# Mutating a nanobody against an Actinokineospora anti-sigma factor antagonist

The surface this nanobody covers on its target, an anti-sigma factor antagonist from Actinokineospora, is formed by two mostly helical stretches and their adjoining loops. Leucines, valines and a proline lie there among serines, threonines and a few charged residues. All structures and binding outcomes here are computed, and none has been checked by experiment.

Target sequence: MTSEGIGSAVVVPVGDRVDADTLGAVADHIPTRPAAIVLDLTAVSFLDSAALSLLVTEHNRCADHGIPLRLVADTSVVTRPIELTGLDRLLDIHPTVESAVRAE

Starting nanobody: QVQLVEYGGGSVQAGGYLRLSCVASGSTSSIVMMGWYRQAPGKERELVASIVNGIFIVYADSVKGRFTISRDNAKNTVYLQMNSLKPEDTAVYYCAALLDKRFQLPYWGQGTQVTVSS

The predicted pose of the binder on its target:
Amino acid sequence: MTSEGIGSAVVVPVGDRVDADTLGAVADHIPTRPAAIVLDLTAVSFLDSAALSLLVTEHNRCADHGIPLRLVADTSVVTRPIELTGLDRLLDIHPTVESAVRAE
Amino acid sequence: QVQLVEYGGGSVQAGGYLRLSCVASGSTSSIVMMGWYRQAPGKERELVASIVNGIFIVYADSVKGRFTISRDNAKNTVYLQMNSLKPEDTAVYYCAALLDKRFQLPYWGQGTQVTVSS
């Protein structure tokens, strides 16, 4: 097995908001069977209840396909709502893209 | 503005049960999360249970299988059924609410004491 036998991690940069384009990007990558899908949320400046629902939905979809979904967040605008709701017990949060790509 | 009032705290023996309720009033239509935190003396406040968007329920590992959170939307009330109580559950229990688009500004109740004696 080479380092690419399962595939490499795929990094999906997210803009100002988590939205339906984020869903589409994750869905497009699932059939390629990457080792993980990494959502880079470091540019996100606003998180609402719809965004939280999208993140949980994407987590569940990736889990159903056996693909880890990892989130990168380092600002309180993203990390605080996830912690306060307790969703950090479900969602896999990393402080950097580097750590999310290297996680196992 | 949202105000939260907790009810149902008290003292029970280990193995007993209590049911907490939290009534939300004010501008409640934008509440997207209601839940329960607890704080024991000398410890940080920790999540016990939450309901997010009315459908995603989260529990702390220490209470899974013993505690059940539920919500009555018509009454803007969240409940915590606490069964099989242990001395480790002794804490002040706080109701919390988060408003949509203002997640950085949680609302808290005043807290209700739960004491579980061995």

Numbering is sequential along each chain, not by an antibody scheme. Target residues are always marked as such; all others are the nanobody's. At the start, V32 in CDR1, N53 in CDR2, and D100 and F103 in CDR3 gather around target S49, while M33, Y37, S50, V52 and L98 meet target L84 and T85. Each candidate is built on the running best and compared with it.

1. Our model estimates that F103→G/Q104→R diminishes binding. In CDR3, the F103 ring lies against target L47, D48, S49, L52 and P81, and Q104 hydrogen-bonds to the backbone of target S76. Glycine keeps none of that packing, and the nanobody adopts another pose, where R104 only grazes target A63 and P68.

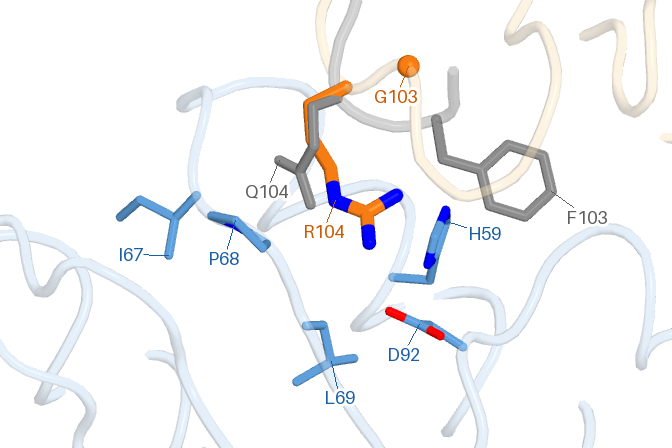
F103→G/Q104→R near target H59, I67 and P68, with the old binder overlaid on the new pose, old side chains gray, new ones orange and target residues blue. The close-ups each come from a single predicted structure, whose polar contacts are dashed; the text goes by what most predictions agree on, which may be fewer bonds.

2. Per the model, binding after F56→L/Y59→G moves downward. In CDR2, F56 rests on target S53 and V56, whereas leucine finds no lasting contact. Y59 only brushes target R89; the G59 backbone hydrogen-bonds to it, and I55 and I57 gain packing, but apparently too little to offset the losses.

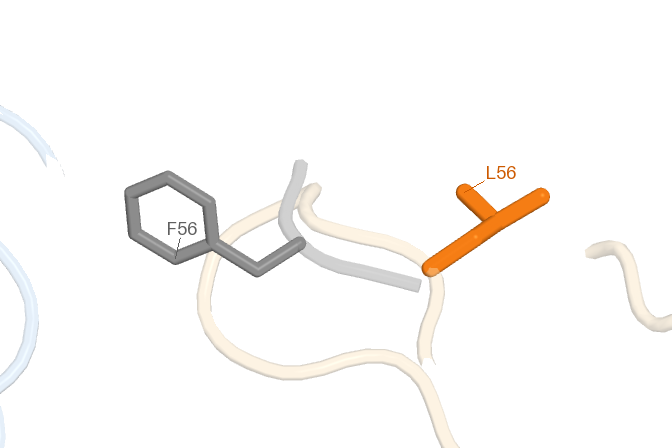
F56→L, with the old binder overlaid on the new pose and no target residue near enough to draw.

3. Under V32→W/L98→R, predicted binding is far worse. V32 touches target S49, and L98 in CDR3 lies against target L84. The mutant cannot be placed reliably, perhaps because these sites accommodate the added bulk and charge poorly.

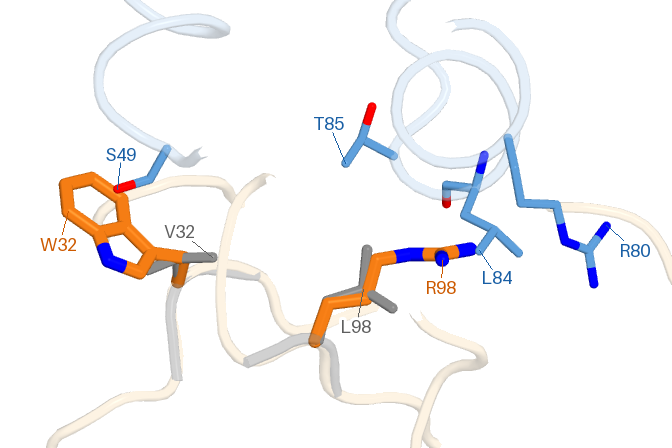
V32→W/L98→R overlaid on the earlier pose, with target S49, R80, L84 and T85.

4. For V58→I/D100→P, the computed effect on binding is strongly unfavorable. V58 in CDR2 contacts target G86 and R89, while D100 hydrogen-bonds to the side chain and backbone of target S49. No dependable pose emerges. Proline's side chain cannot form those bonds, which may contribute.

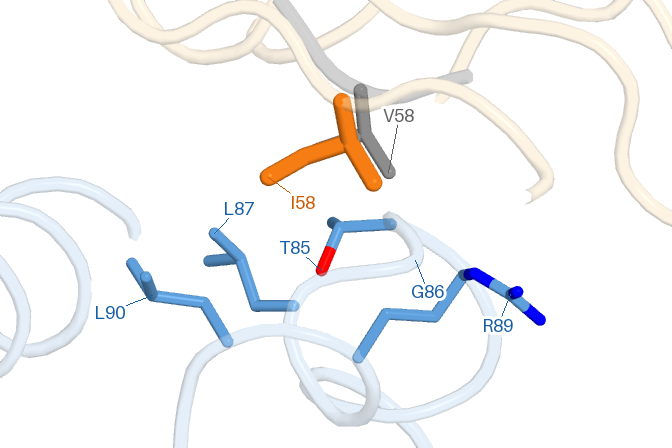
V58→I beside target G86, L87 and R89.

5. With M33→F/V58→T, the prediction is that binding worsens. Position 33 in CDR1 meets target T85 with either side chain. Threonine, valine's size but polar, gives up the packing against target G86 and R89 for glancing contacts, suggesting that this spot suits a nonpolar group.

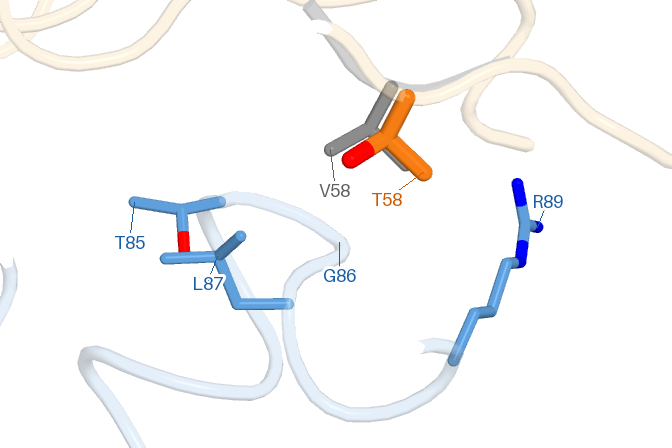
V58→T beside target T85, G86, L87 and R89.

6. Candidate N53→Y/D100→H is modelled as a large regression from the running best. N53 hydrogen-bonds to target S49 and S53, and D100 to target S49. Two rings may be too bulky for this compact polar network, and the model settles on no clear arrangement.

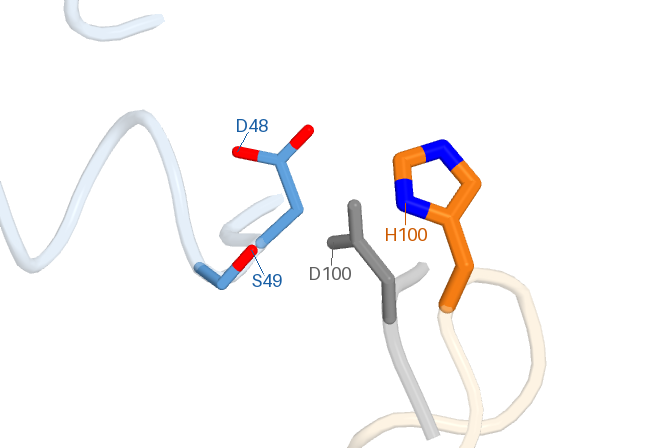
D100→H with target D48 and S49.

7. Our model estimates that L98→Q/Q104→S sharply diminishes binding. One mutation makes the hydrophobic partner of target L84 polar, and the other shortens the side chain reaching target S76. Either could matter; the new pose is too uncertain to interpret.

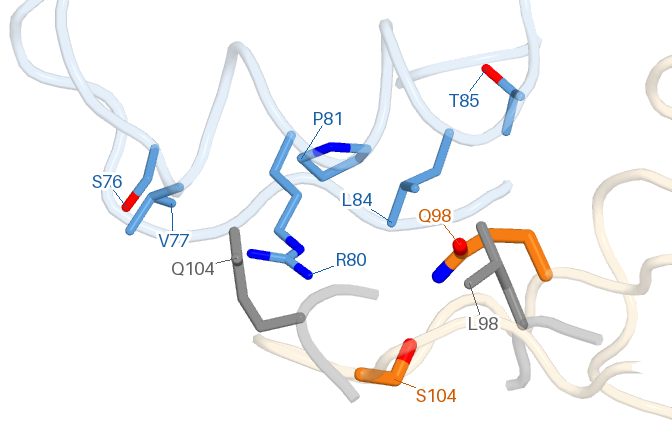
L98→Q/Q104→S with target S76, P81 and L84.

8. Per the model, binding after S50→R/V52→I moves steeply downward. In CDR2, S50 hydrogen-bonds to the backbone of target T85, and V52 sits against the same residue. Both replacements are larger, so crowding may explain why no reliable complex forms in the model.

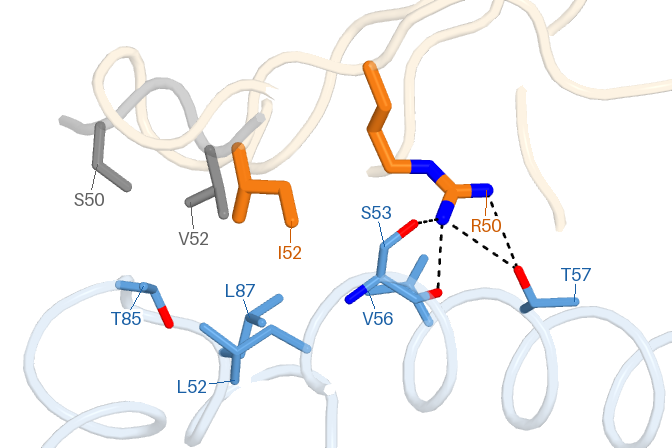
S50→R/V52→I with target V56, T85 and L87.

9. Under N53→A/K101→F, binding is expected to be far worse. Alanine cannot supply the hydrogen bonds of N53, and phenylalanine removes a CDR3 positive charge lying against target F46 and the acidic target D48. The mutant's placement is unresolved, and either loss could be responsible.

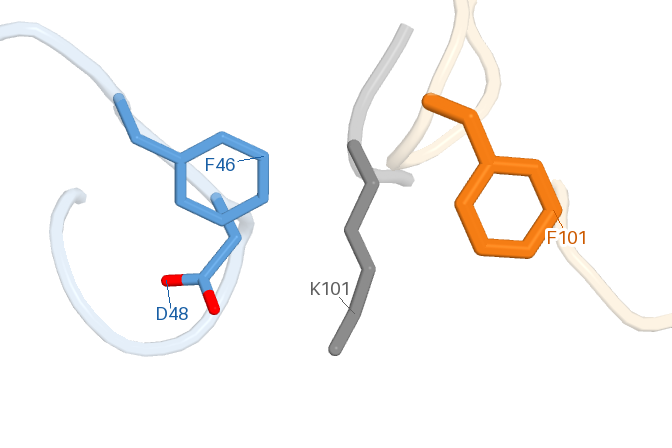
K101→F overlaid on the earlier pose, with target F46 and D48.

10. For N53→G/Y59→L, the predicted effect is strongly unfavorable. No trustworthy pose results. Y59 hardly reaches target R89, so suspicion falls on losing the N53 bonds to target S49 and S53, although N53 is never mutated alone.

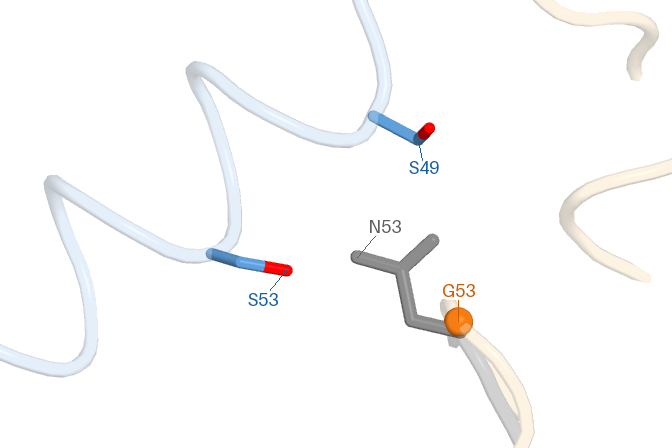
N53→G with target S49 and S53.

11. With Y59→K/L98→R, modelled binding roughly holds. The nanobody takes a different pose: K59 has no stable partner, and position 98 leaves target L84 for a hydrogen bond to target N60 and a salt bridge with target D64. These may compensate for the original contacts, but the starting design remains the running best.

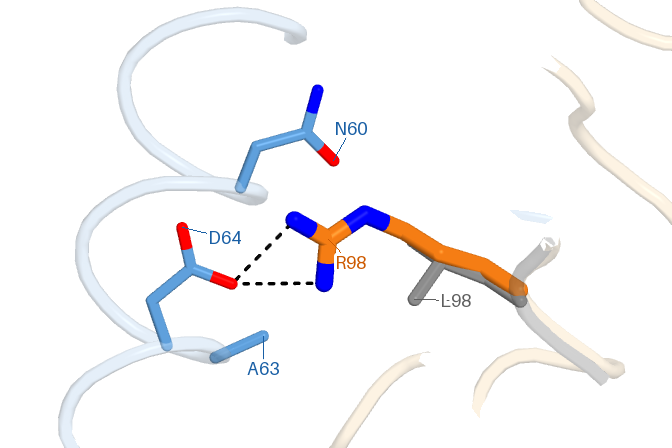
L98→R with target N60, A63 and D64, the old binder overlaid on the new pose.

12. Candidate I55→R/F103→L is predicted to be a large improvement on the running best. Position 55 in CDR2 has no persistent contact before or after. Leucine keeps the packing against target D48, L52 and P81 but leaves target L47 and S49, while Q104 gains contact with target P81 and P106 with target L84. A smaller hydrophobic residue may let CDR3 settle closer, though neither mutation is isolated. Both are carried forward.

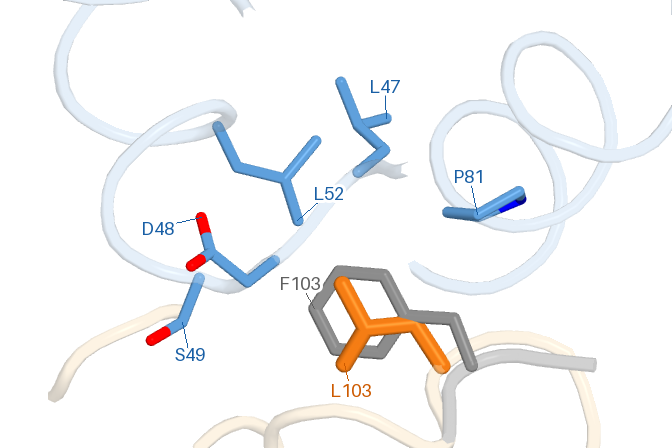
F103→L with target D48, L52 and P81.

13. Our model estimates that V32→P/S50→N greatly diminishes binding. P32 still touches target S49, and N50 still hydrogen-bonds to the backbone of target T85. The contacts do not explain this drop.

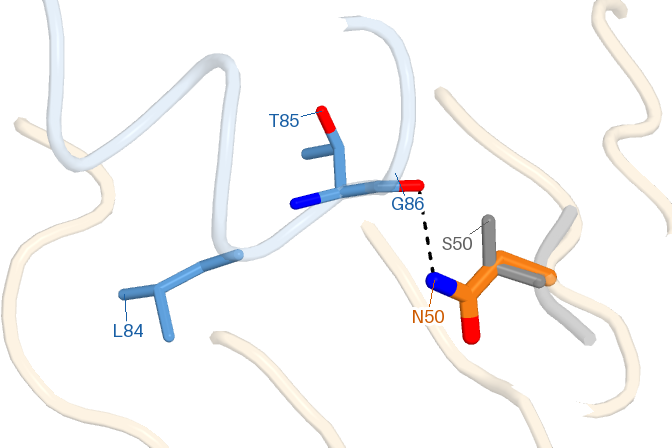
S50→N with target L84, T85 and G86.

14. Per the model, binding after L99→T/D100→E stays about level. Position 99 in CDR3 makes no lasting contact either way. Glutamate preserves the hydrogen bonds to target S49 and adds packing there, while K101 loses target F46 and L103 loses target L52. The candidate is not kept.

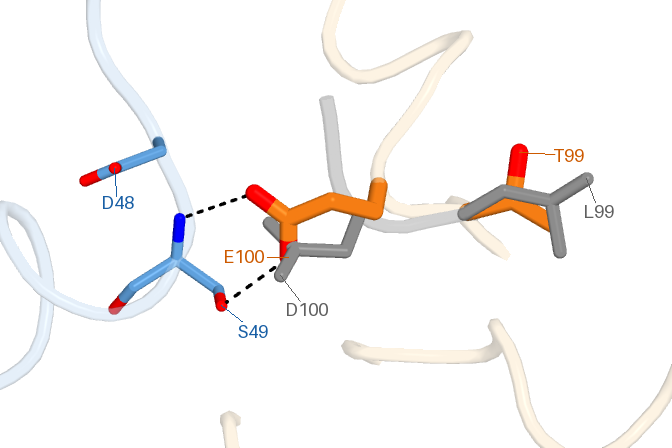
L99→T/D100→E with target D48 and S49.

15. Under T28→I/D100→S, computed binding is far worse. Position 28 in CDR1 stays out of steady contact. Serine removes a negative charge near target D48, but only skims target S49 and loses the hydrogen bonds. Those bonds seem to be worth more than relief from repulsion.

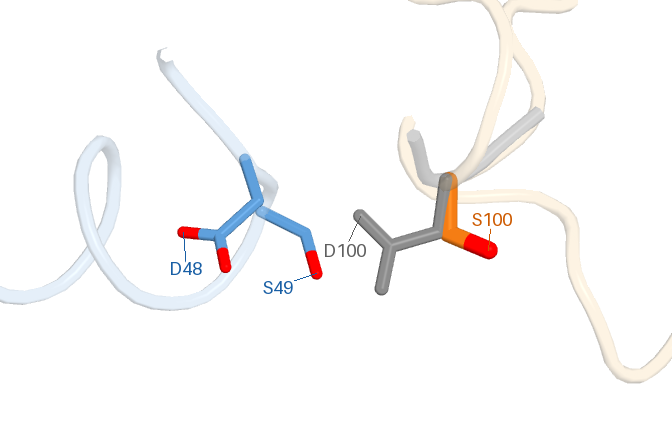
D100→S with target D48 and S49.

16. For D100→E/R102→N, the predicted effect is favorable. E100 again bonds to and packs against target S49, and Q104 gains packing with target S76. Neither residue at CDR3 position 102 holds a target contact. Since glutamate brings no clear gain alongside L99→T, the difference may lie in how its companion mutation affects the loop. Both mutations join the running best.

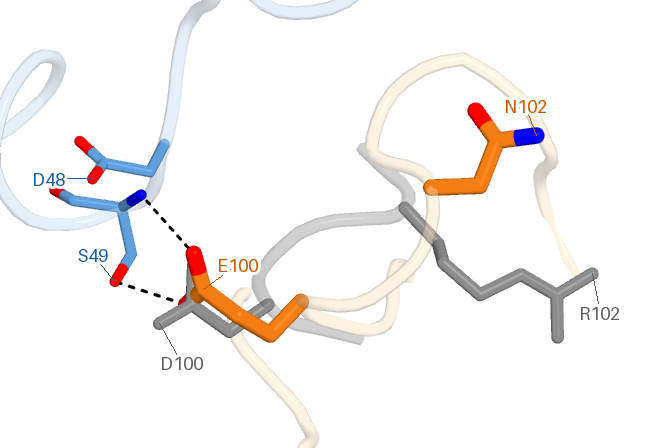
D100→E/R102→N with target D48 and S49.

17. With L98→D/Q104→N, modelled binding worsens greatly. Aspartate puts a charge where leucine meets the nonpolar target L84, and asparagine shortens a side chain that now spans target S76, R80 and P81. Either may account for the absence of a well-defined pose.

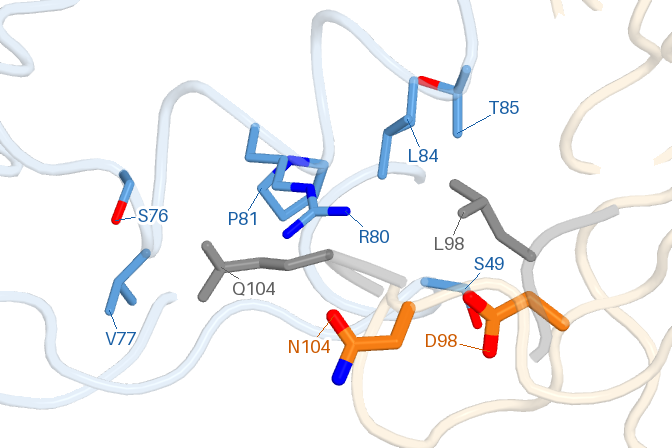
L98→D/Q104→N with target S76, R80, P81 and L84.

18. Candidate V52→P/F56→L is computed to be a large regression. P52 keeps target T85 but loses target L87, and L56 keeps target V56 while trading target S53 for target L87 and L90. N53 and E100 both lose their bonds to the backbone of target S49, suggesting that the CDR2 changes disturb the polar network nearby.

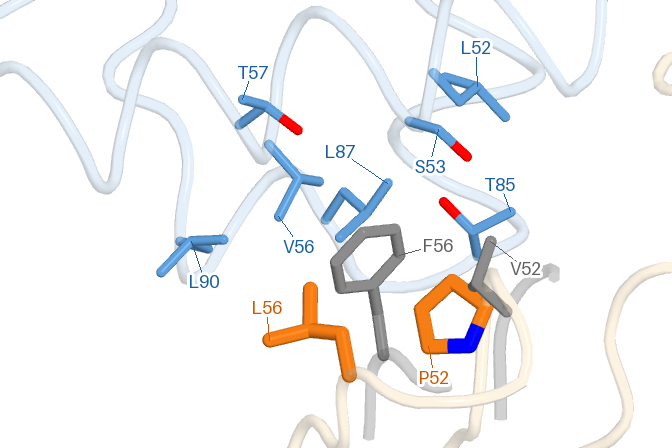
V52→P/F56→L with target S53, V56, T85, L87 and L90.

The best design overall is candidate 16, which carries I55→R/D100→E/R102→N/F103→L. It is predicted to bind far better than the starting nanobody, with a confidently modelled interface.

Final sequence: QVQLVEYGGGSVQAGGYLRLSCVASGSTSSIVMMGWYRQAPGKERELVASIVNGRFIVYADSVKGRFTISRDNAKNTVYLQMNSLKPEDTAVYYCAALLEKNLQLPYWGQGTQVTVSS

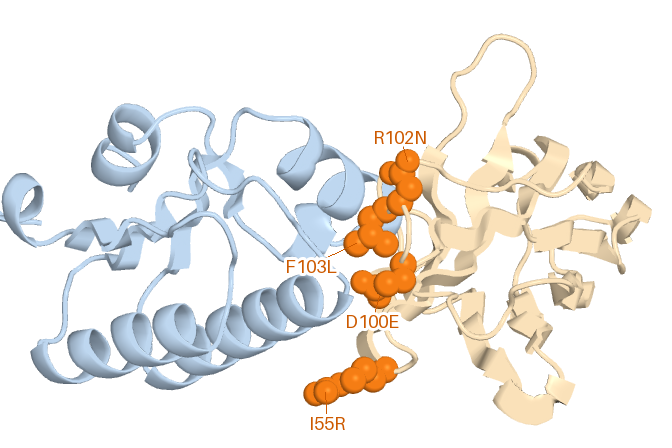
The final complex, with the target pale blue, the nanobody pale orange and the mutated side chains as orange spheres.

Against this target, the predictions favor hydrogen bonds around target S49 and S53, supplied by asparagine at 53 and an acidic residue at 100, even with target D48 close by. They favor nonpolar packing around that network: L98 and P106 on target L84, M33 and V52 on target T85, F56 on target V56, V58 on target G86, and a medium-sized hydrophobic residue at 103 on target P81. Framework Y37 and the small S50 bond to the backbone of target L84 and T85, respectively, and glutamine at 104 has the length to reach target S76.

The predictions disfavor candidates that remove the hydrogen-bonding groups at 53 or 100, enlarge 50, strip the side chain from 103, or put proline at 32, 52 or 100. Polar or charged residues at 98 come with a lost or different pose. Because every candidate pairs two mutations, these preferences for single positions remain inferences.